Reshaping a nanobody against an Entamoeba vacuolar protein sorting protein

A tyrosine sits on a strand of the vacuolar protein sorting protein from Entamoeba histolytica, offering its aromatic ring to a binder. The site around it mixes hydrophobic and basic side chains, and our binder is a 126-residue nanobody. All structures and binding effects here are computed estimates that experiments would have to confirm.

Target sequence: MNDTPHQFIPIIKIISQSQKYQDDDIVKLCENYGKVGRIKALPQQENHYYISFETVEYAHAAFYGLKENKDLIVCRP

Starting nanobody: QVQLVESGGGSVQAGGSLRLSCAASGNTSSLYAMGWFRQAPGKEREGVAALNTKIGITYYADSVKGRFTVSLDNAKNTVYLQMNSLKPEDTALYYCAAMNINFNSIELLGIFAQYWGQGTQVTVSA

This is the structural model for those sequences.
């Protein structure tokens, strides 16, 4: 369902499940998969981030790659 | 750079209709999203409707479905919000927003919007 062509967007959601990651750490983790556009920490949801990437392909790679990190929950919005 | 100018606000009695316009100018070919948000006094800004400018898919808040319609005139780079069956709770300052990022929800437009208009007031009397 979420992997159809019309549902691929260059944005993922990340929830950090531990206090060891700061905002810059989230950016660095995402940059391993491609150029990051913007990161938005949600002001009313601690440790929740939306990250945009330059391309949908980078977001796709980050989604599947970062899902392996046990300290993160990675979602497609 | 993109500039957004809203118009069409005003006062109307409950059950009435208004049509808002949001004219975009500047580098509009880069846009992926245009949409409408509103904020009533003392409340947080909320999403109303959005449109993907590349493929025409539209999104609506549940509170406006069936009453509001968002549409695009590509020739004029103008997005409209047709508001029918207006209620007093629709009273708010309405803002146009836009961005050059593909998206799938009004929430994402609200989070990533690069451009915002100044707003146009809509007042609905009981």
């Amino acid at each position: 369902m979420n992997d159809t062509p019309h549902q691929f967007i260059p944005i993922i959601k990340i929830i950090s499940q531990s206090q060891k990651y700061q905002d810059d750490d989230i950016v660095k983790l995402c940059e391993n998969y491609g150029k990051v556009g913007r990161i938005k920490a949600l002001p009313q949801q601690e440790n929740h981030y939306y990250i945009s990437f330059e391309t949908v392909e980078y977001a796709h790679a980050a989604f599947y790659g970062l899902k392996e990190n046990k300290d993160l929950i990675v979602c497609r919005p | 750079q993109v500039q957004l100018v809203e118009s069409g606000g005003g006062s109307v009695q409950a059950g009435g209709s208004l049509r808002l316009s949001c004219a975009a100018s500047g580098n509009t070919s880069s846009l992926y999203a245009m949409g409408w948000f509103r904020q009533a006094p003392g409340k947080e800004r909320e999403g109303v409707a959005a449109l993907n400018t590349k493929i025409g898919i539209t999104y609506y808040a549940d509170s406006v479905k069936g009453r509001f319609t968002v549409s695009l005139d590509n020739a004029k780079n103008t997005v409209y919000l047709q508001m029918n069956s207006l209620k007093p709770e629709d009273t708010a300052l309405y803002y146009c927003a836009a961005m050059n990022i593909n998206f799938n929800s009004i929430e994402l437009l609200g989070i990533f919007a690069q451009y915002w208009g100044q707003g146009t007031q809509v007042t609905v009397s009981a």

Numbering runs sequentially along each chain, without an antibody scheme. Target residues are always labelled as such; all others are the nanobody's.

That tyrosine is target Tyr50. The nanobody meets it with Leu108, Ile111 and Phe112 of CDR3, its third binding loop. From the same loop, Ile101 rests on target Ile11, Asn104 on target Ile9 and Gln114 on target Arg38, while framework Glu44 hydrogen-bonds to target Gln44. Each mutant is made from and compared with the best design so far, the incumbent.

The first mutant has glutamine in place of Ile101, tyrosine in place of Asn102 and serine in place of Leu108, which together hurt predicted binding badly. Asn102 only grazes the target, but Ile101 and Leu108 both cover target Ile11, and Leu108 also reaches target Tyr50 and Pro77. The mutant cannot be placed reliably, so we can only infer that polar side chains suit this greasy patch poorly.

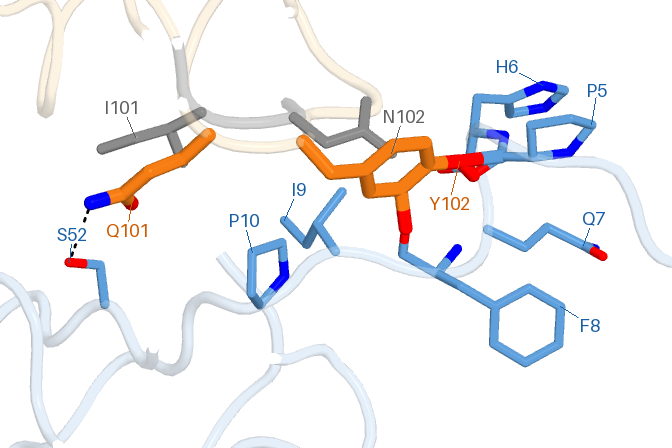
Tyrosine in place of Asn102 and glutamine in place of Ile101, with old side chains gray, new ones orange, and target residues, including Phe8, Ile9 and Pro10, blue. Each close-up shows one of several predicted models, with close polar atoms joined by dashes; some don't hold up in repeat predictions, and the text doesn't count them.

Isoleucine in place of Leu108, with valine in place of Phe112, greatly destabilizes the modelled complex. The incumbent's Phe112 lies against target Ile11, Arg38, Lys40, Tyr50 and Ser52, and its backbone hydrogen-bonds to that arginine. The new contacts are uncertain, but valine is probably too small to span the same surface.

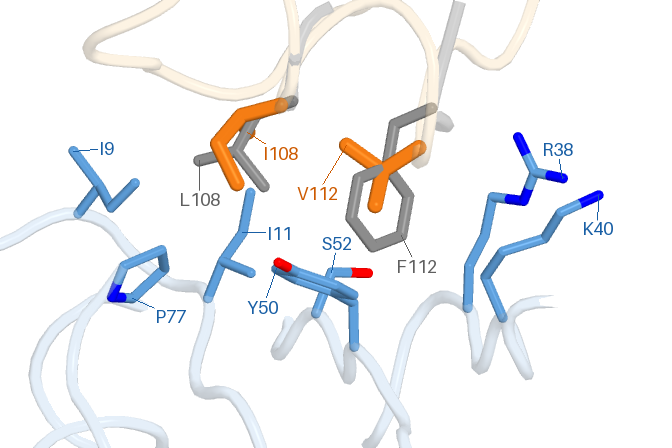
Valine in place of Phe112 and isoleucine in place of Leu108, with target Ile11, Arg38, Tyr50 and Pro77.

Valine in place of Phe103 and tyrosine in place of Ile111: a large predicted impairment. Position 103 stays marginal, Tyr111 meets target Lys40, Leu42 and Tyr50 just as isoleucine does, and Ile101 gains contact with target Pro10. These contacts do not explain the loss; touching the same neighbors need not mean fitting them equally well.

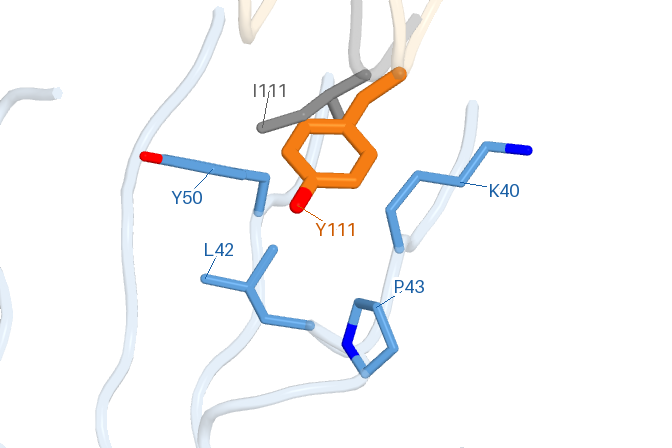
Tyrosine in place of Ile111, beside target Lys40, Leu42 and Tyr50.

Here is the call for glutamate in place of Asn104 and tryptophan in place of both Leu108 and Phe112: predicted binding is far down. Asn104 normally leans on target Ile9 and hydrogen-bonds to the backbone of target Pro77. No dependable arrangement emerges for the mutant, though two bulky indole rings might crowd the surface around target Ile11 and Tyr50.

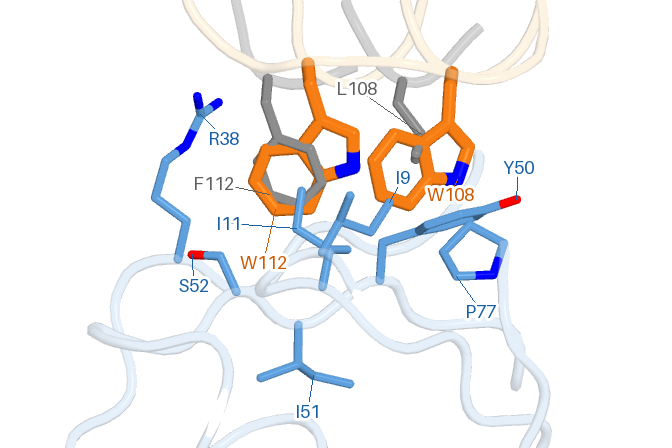
Tryptophan in place of Phe112 and Leu108, with target Ile11, Arg38, Tyr50 and Pro77.

Binding is next evaluated for lysine in place of Leu108 and tyrosine in place of Ile111, which are predicted to hurt it severely. Both original residues press aliphatic carbon against target Tyr50. The mutant's position is unresolved, but burying a lysine's charge where leucine sits would probably be costly.

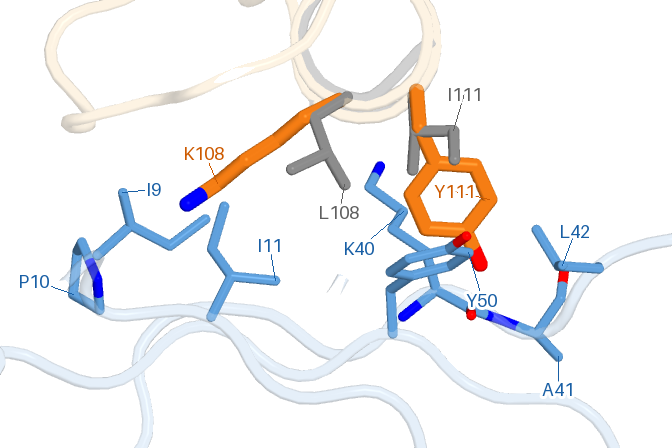
Tyrosine in place of Ile111 and lysine in place of Leu108, laid onto the incumbent's pose, with target Ile11, Lys40, Leu42 and Tyr50.

The computed outcome of valine in place of Ile101 and proline in place of Phe103 is a much less stable complex. There is no trustworthy structure to inspect. Valine shortens the side chain that reaches target Ile11, and although Phe103 only brushes target Ile9, proline restricts the backbone and could reshape the loop.

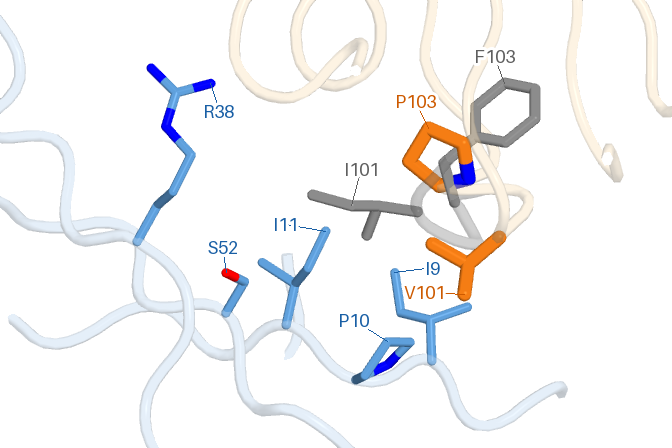
Valine in place of Ile101 and proline in place of Phe103, with target Ile9, Pro10 and Ile11.

Aspartate in place of Asn100 and methionine in place of Glu107: a predicted improvement. Glu107 hardly meets target Tyr50, whereas Met107 settles against it, as a flexible, nonpolar side chain can against an aromatic ring. Position 100 goes from grazing target Arg38 to having no consistent contact. Methionine offers the more visible explanation, but the two substitutions are not separated, and both pass into the new incumbent.

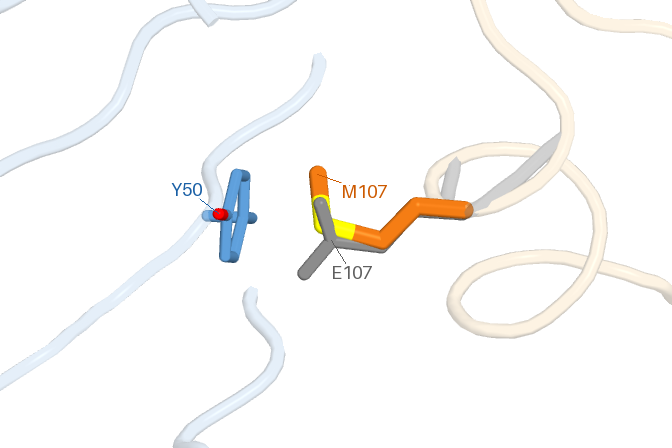
Methionine in place of Glu107, beside target Tyr50.

For tyrosine in place of both Phe103 and Phe112, with aspartate in place of Asn104, the call is that predicted binding is sharply down. Phe112, which now also touches target Ile51, is closely surrounded, and an added hydroxyl may lack room or a partner. Aspartate also brings charge near target Ile9. Without a reliable placement, both explanations remain guesses.

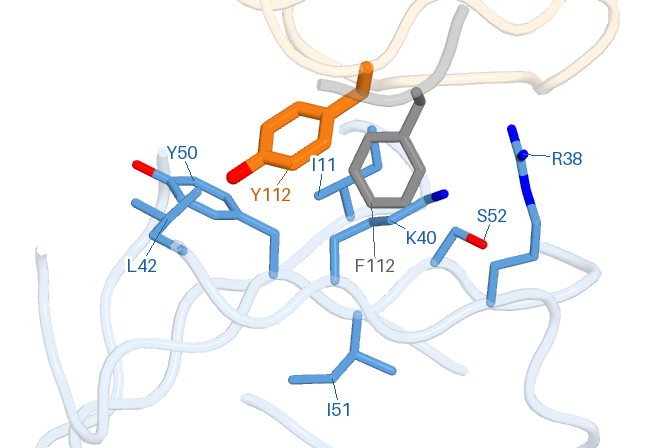
Tyrosine in place of Phe112, laid onto the incumbent's pose, with target Ile11, Arg38, Lys40 and Tyr50.

Arginine in place of Lys54, aspartate in place of Asn102 and glutamate in place of Met107 together help predicted binding. Asp102 keeps the contact with target Pro10 and now also lies against target His6 and hydrogen-bonds to it, a natural pairing of carboxylate and imidazole. Position 54, in CDR2, has no lasting contact either way, and Glu107 gives up most of the contact with target Tyr50.

Neighbors change too. Asp100 forms a salt bridge with target Arg38, Ile101 reaches the same arginine, and Asn104 moves its hydrogen bond from the backbone of target Pro77 to that of target His6. These gains plausibly outweigh the loss of methionine. All three substitutions are carried forward.

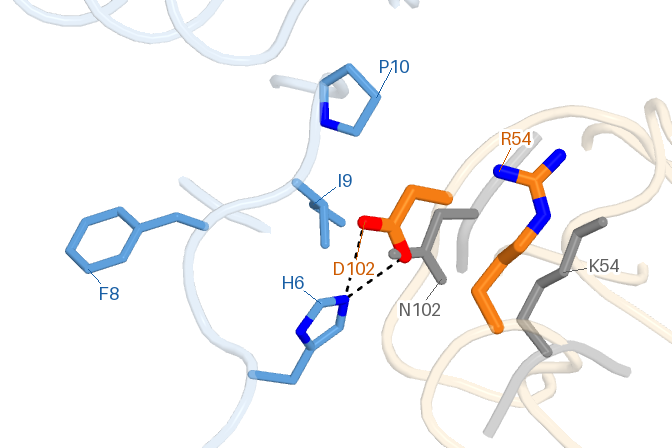
Aspartate in place of Asn102 and arginine in place of Lys54, with target His6, Phe8, Ile9 and Pro10.

Tyrosine in place of Phe103, with isoleucine in place of Ser105, is expected to destabilize the complex greatly. Phe103 only skims target His6 and Ile9, Ser105 has no regular partner on the target, and the mutant finds no convincing position. The contacts leave this unexplained, although either residue might help shape the loop.

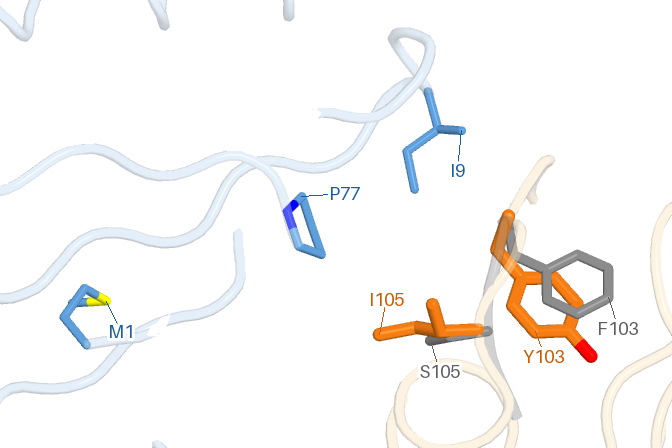
Tyrosine in place of Phe103 and isoleucine in place of Ser105, with target Met1, Ile9 and Pro77.

Leucine in place of Phe103 and tyrosine in place of Phe112: a severe computed impairment. The new contacts cannot be established. Tyrosine may again disturb the fit of the ring among target Ile11, Lys40 and Tyr50, but both mutants carrying it also alter Phe103, so the blame cannot be assigned.

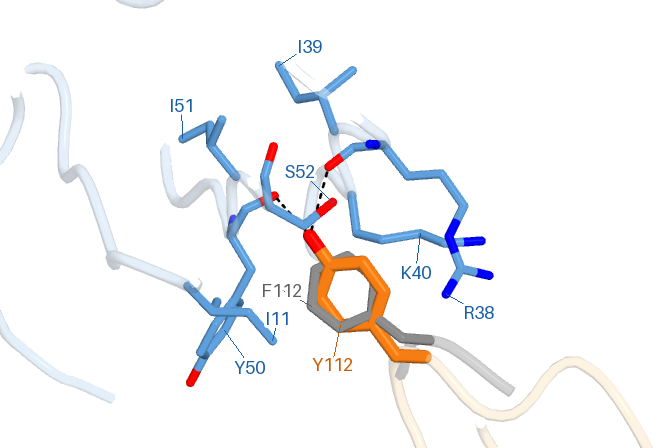
Tyrosine in place of Phe112, among target Ile11, Arg38, Lys40, Tyr50 and Ser52.

The call for threonine in place of Asp102 and leucine in place of Phe112 is that modelled binding is far down. Leu112 keeps target Ile11 and Lys40 and the backbone hydrogen bond, but no longer packs against target Arg38, Tyr50 or Ser52, suggesting that the ring's breadth matters. Thr102 touches target Ile9 and Pro10 but lets go of target His6. Ile55 of CDR2 loses its contact with that histidine too, and Asn104 returns its hydrogen bond to target Pro77.

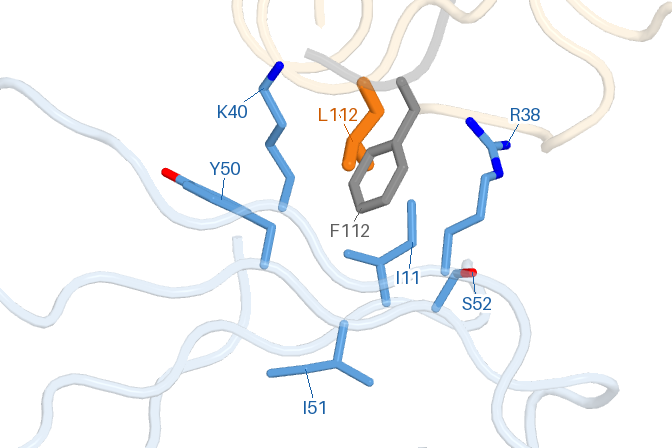
Leucine in place of Phe112, with target Ile11, Arg38, Lys40, Tyr50 and Ser52.

Binding is evaluated for serine in place of Ile55, histidine in place of Asn104 and glutamine in place of Phe112, which are predicted to hurt it greatly. Ile55 and Asn104 both engage target His6 in the incumbent, while Phe112 covers the strands. The mutant has no well-defined fit, perhaps because both regions are disturbed at once.

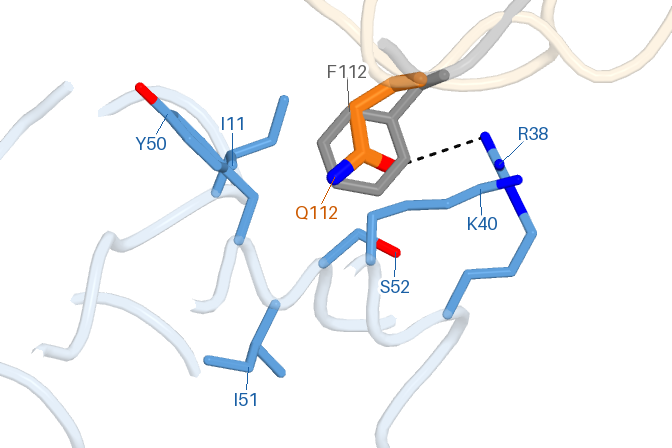
Glutamine in place of Phe112, with target Ile11, Arg38, Lys40 and Tyr50.

The predicted outcome of tyrosine in place of Asn52 and alanine in place of Glu107 is a strongly destabilized complex. Asn52, in CDR2, only grazes target His6, as Glu107 does target Tyr50, so lost contacts explain little. A large ring might crowd the histidine, but the mutant's structure is too uncertain to tell.

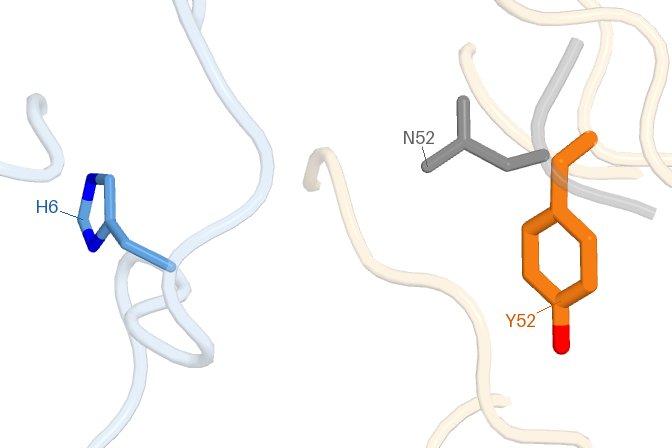
Tyrosine in place of the nanobody's Asn52, with target His6.

Leucine in place of Ile55 and asparagine in place of Asp102: a predicted impairment, though milder than the preceding losses. Leu55 makes no consistent contact, Asn102 merely skims target Phe8 through Ile11, and Asn104 switches back to target Pro77. Both substituted positions thus lose target His6. Since asparagine is nearly aspartate's shape, the charge may matter, although the change at 55 could also be responsible.

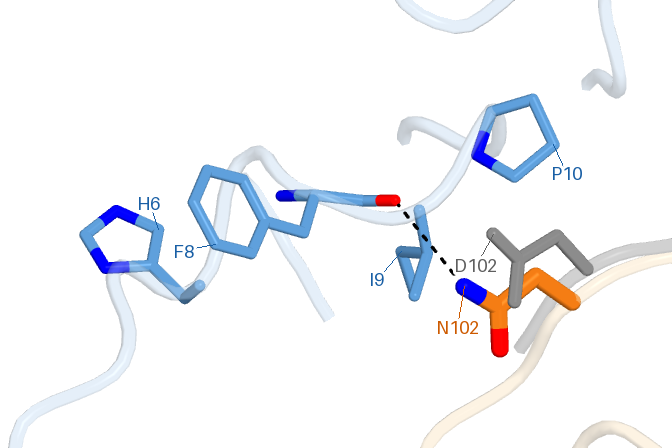
Asparagine in place of Asp102, with target His6, Phe8, Ile9 and Pro10.

Here is the call for lysine in place of Asp102 and isoleucine in place of Leu108: computed binding is steeply down. Ile108 retains leucine's partners and adds target Ile9. Lys102, however, keeps only target Pro10, Ile55 loses target His6, and Asn104 again bonds to target Pro77 instead. Lysine's charged amine cannot accept a hydrogen bond as aspartate can, which may explain the retreat from the histidine.

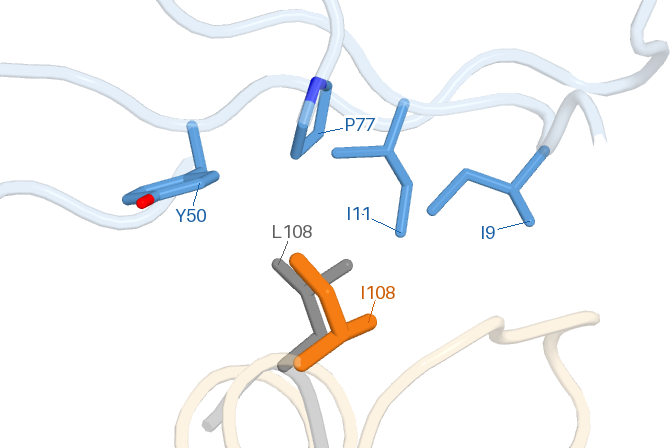
Isoleucine in place of Leu108, with target Ile9, Ile11, Tyr50 and Pro77.

Methionine in place of Asp102 and phenylalanine in place of Asn104 hurt expected binding badly. Both original residues hydrogen-bond to target His6, and neither nonpolar replacement is suited to that job. This is a plausible cause, though no credible bound arrangement is available to check it.

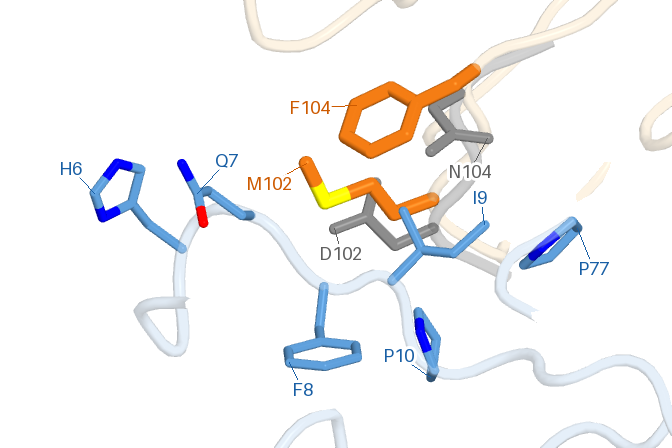
Methionine in place of Asp102 and phenylalanine in place of Asn104, with target His6, Ile9, Pro10 and Pro77.

Glycine in place of Ala33, with methionine in place of Glu107, stabilizes the modelled complex. Methionine again turns a glancing contact with target Tyr50 into close packing, this time with Asp102 present. Position 33, in CDR1, has no persistent contact before or after, though an indirect effect remains possible. Both substitutions are kept.

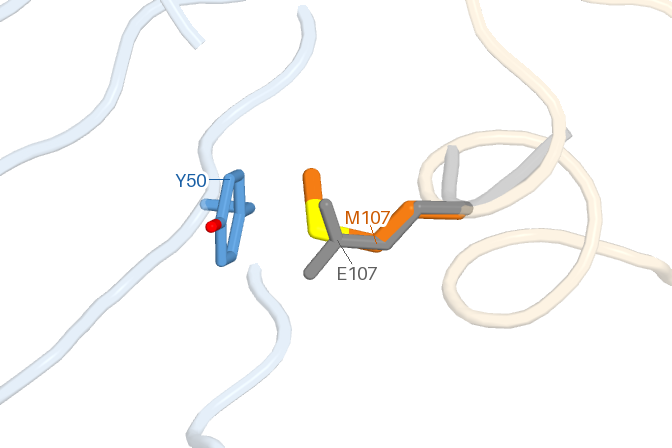
Methionine in place of Glu107, shown with target Tyr50.

This incumbent is the best design overall and is predicted to bind far better than the starting nanobody, from which it differs by Gly33, Arg54, Asp100, Asp102 and Met107.

Final nanobody: QVQLVESGGGSVQAGGSLRLSCAASGNTSSLYGMGWFRQAPGKEREGVAALNTRIGITYYADSVKGRFTVSLDNAKNTVYLQMNSLKPEDTALYYCAAMDIDFNSIMLLGIFAQYWGQGTQVTVSA

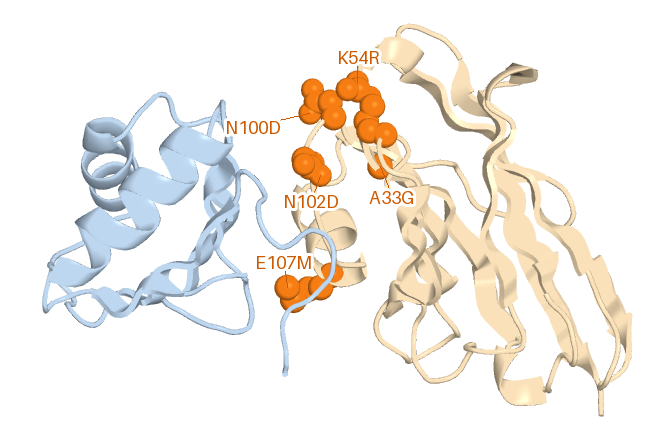
The whole final complex, with the target pale blue, the nanobody pale orange, and side chains that differ from the start as orange spheres.

The predictions favor a CDR3 that lays hydrophobic side chains across target Ile11, Tyr50 and their neighbors: isoleucine at 101 and 111, leucine at 108, phenylalanine at 112 and methionine at 107. Around that center they favor aspartate at 100 facing target Arg38, and Asp102, Asn104 and Ile55 gathered on target His6. Gly33 and Arg54 come along without a clear interface role, and because every mutant combines substitutions, each individual preference is an inference.

The predictions disfavor mutants that put polar or charged residues into the hydrophobic center, enlarge 108 or 111 into aromatic rings, replace Phe112 even with a close relative, or give up the hydrogen bonds to target His6. They also favor leaving Phe103 alone: it scarcely meets the target, yet every mutant that changes it fares much worse.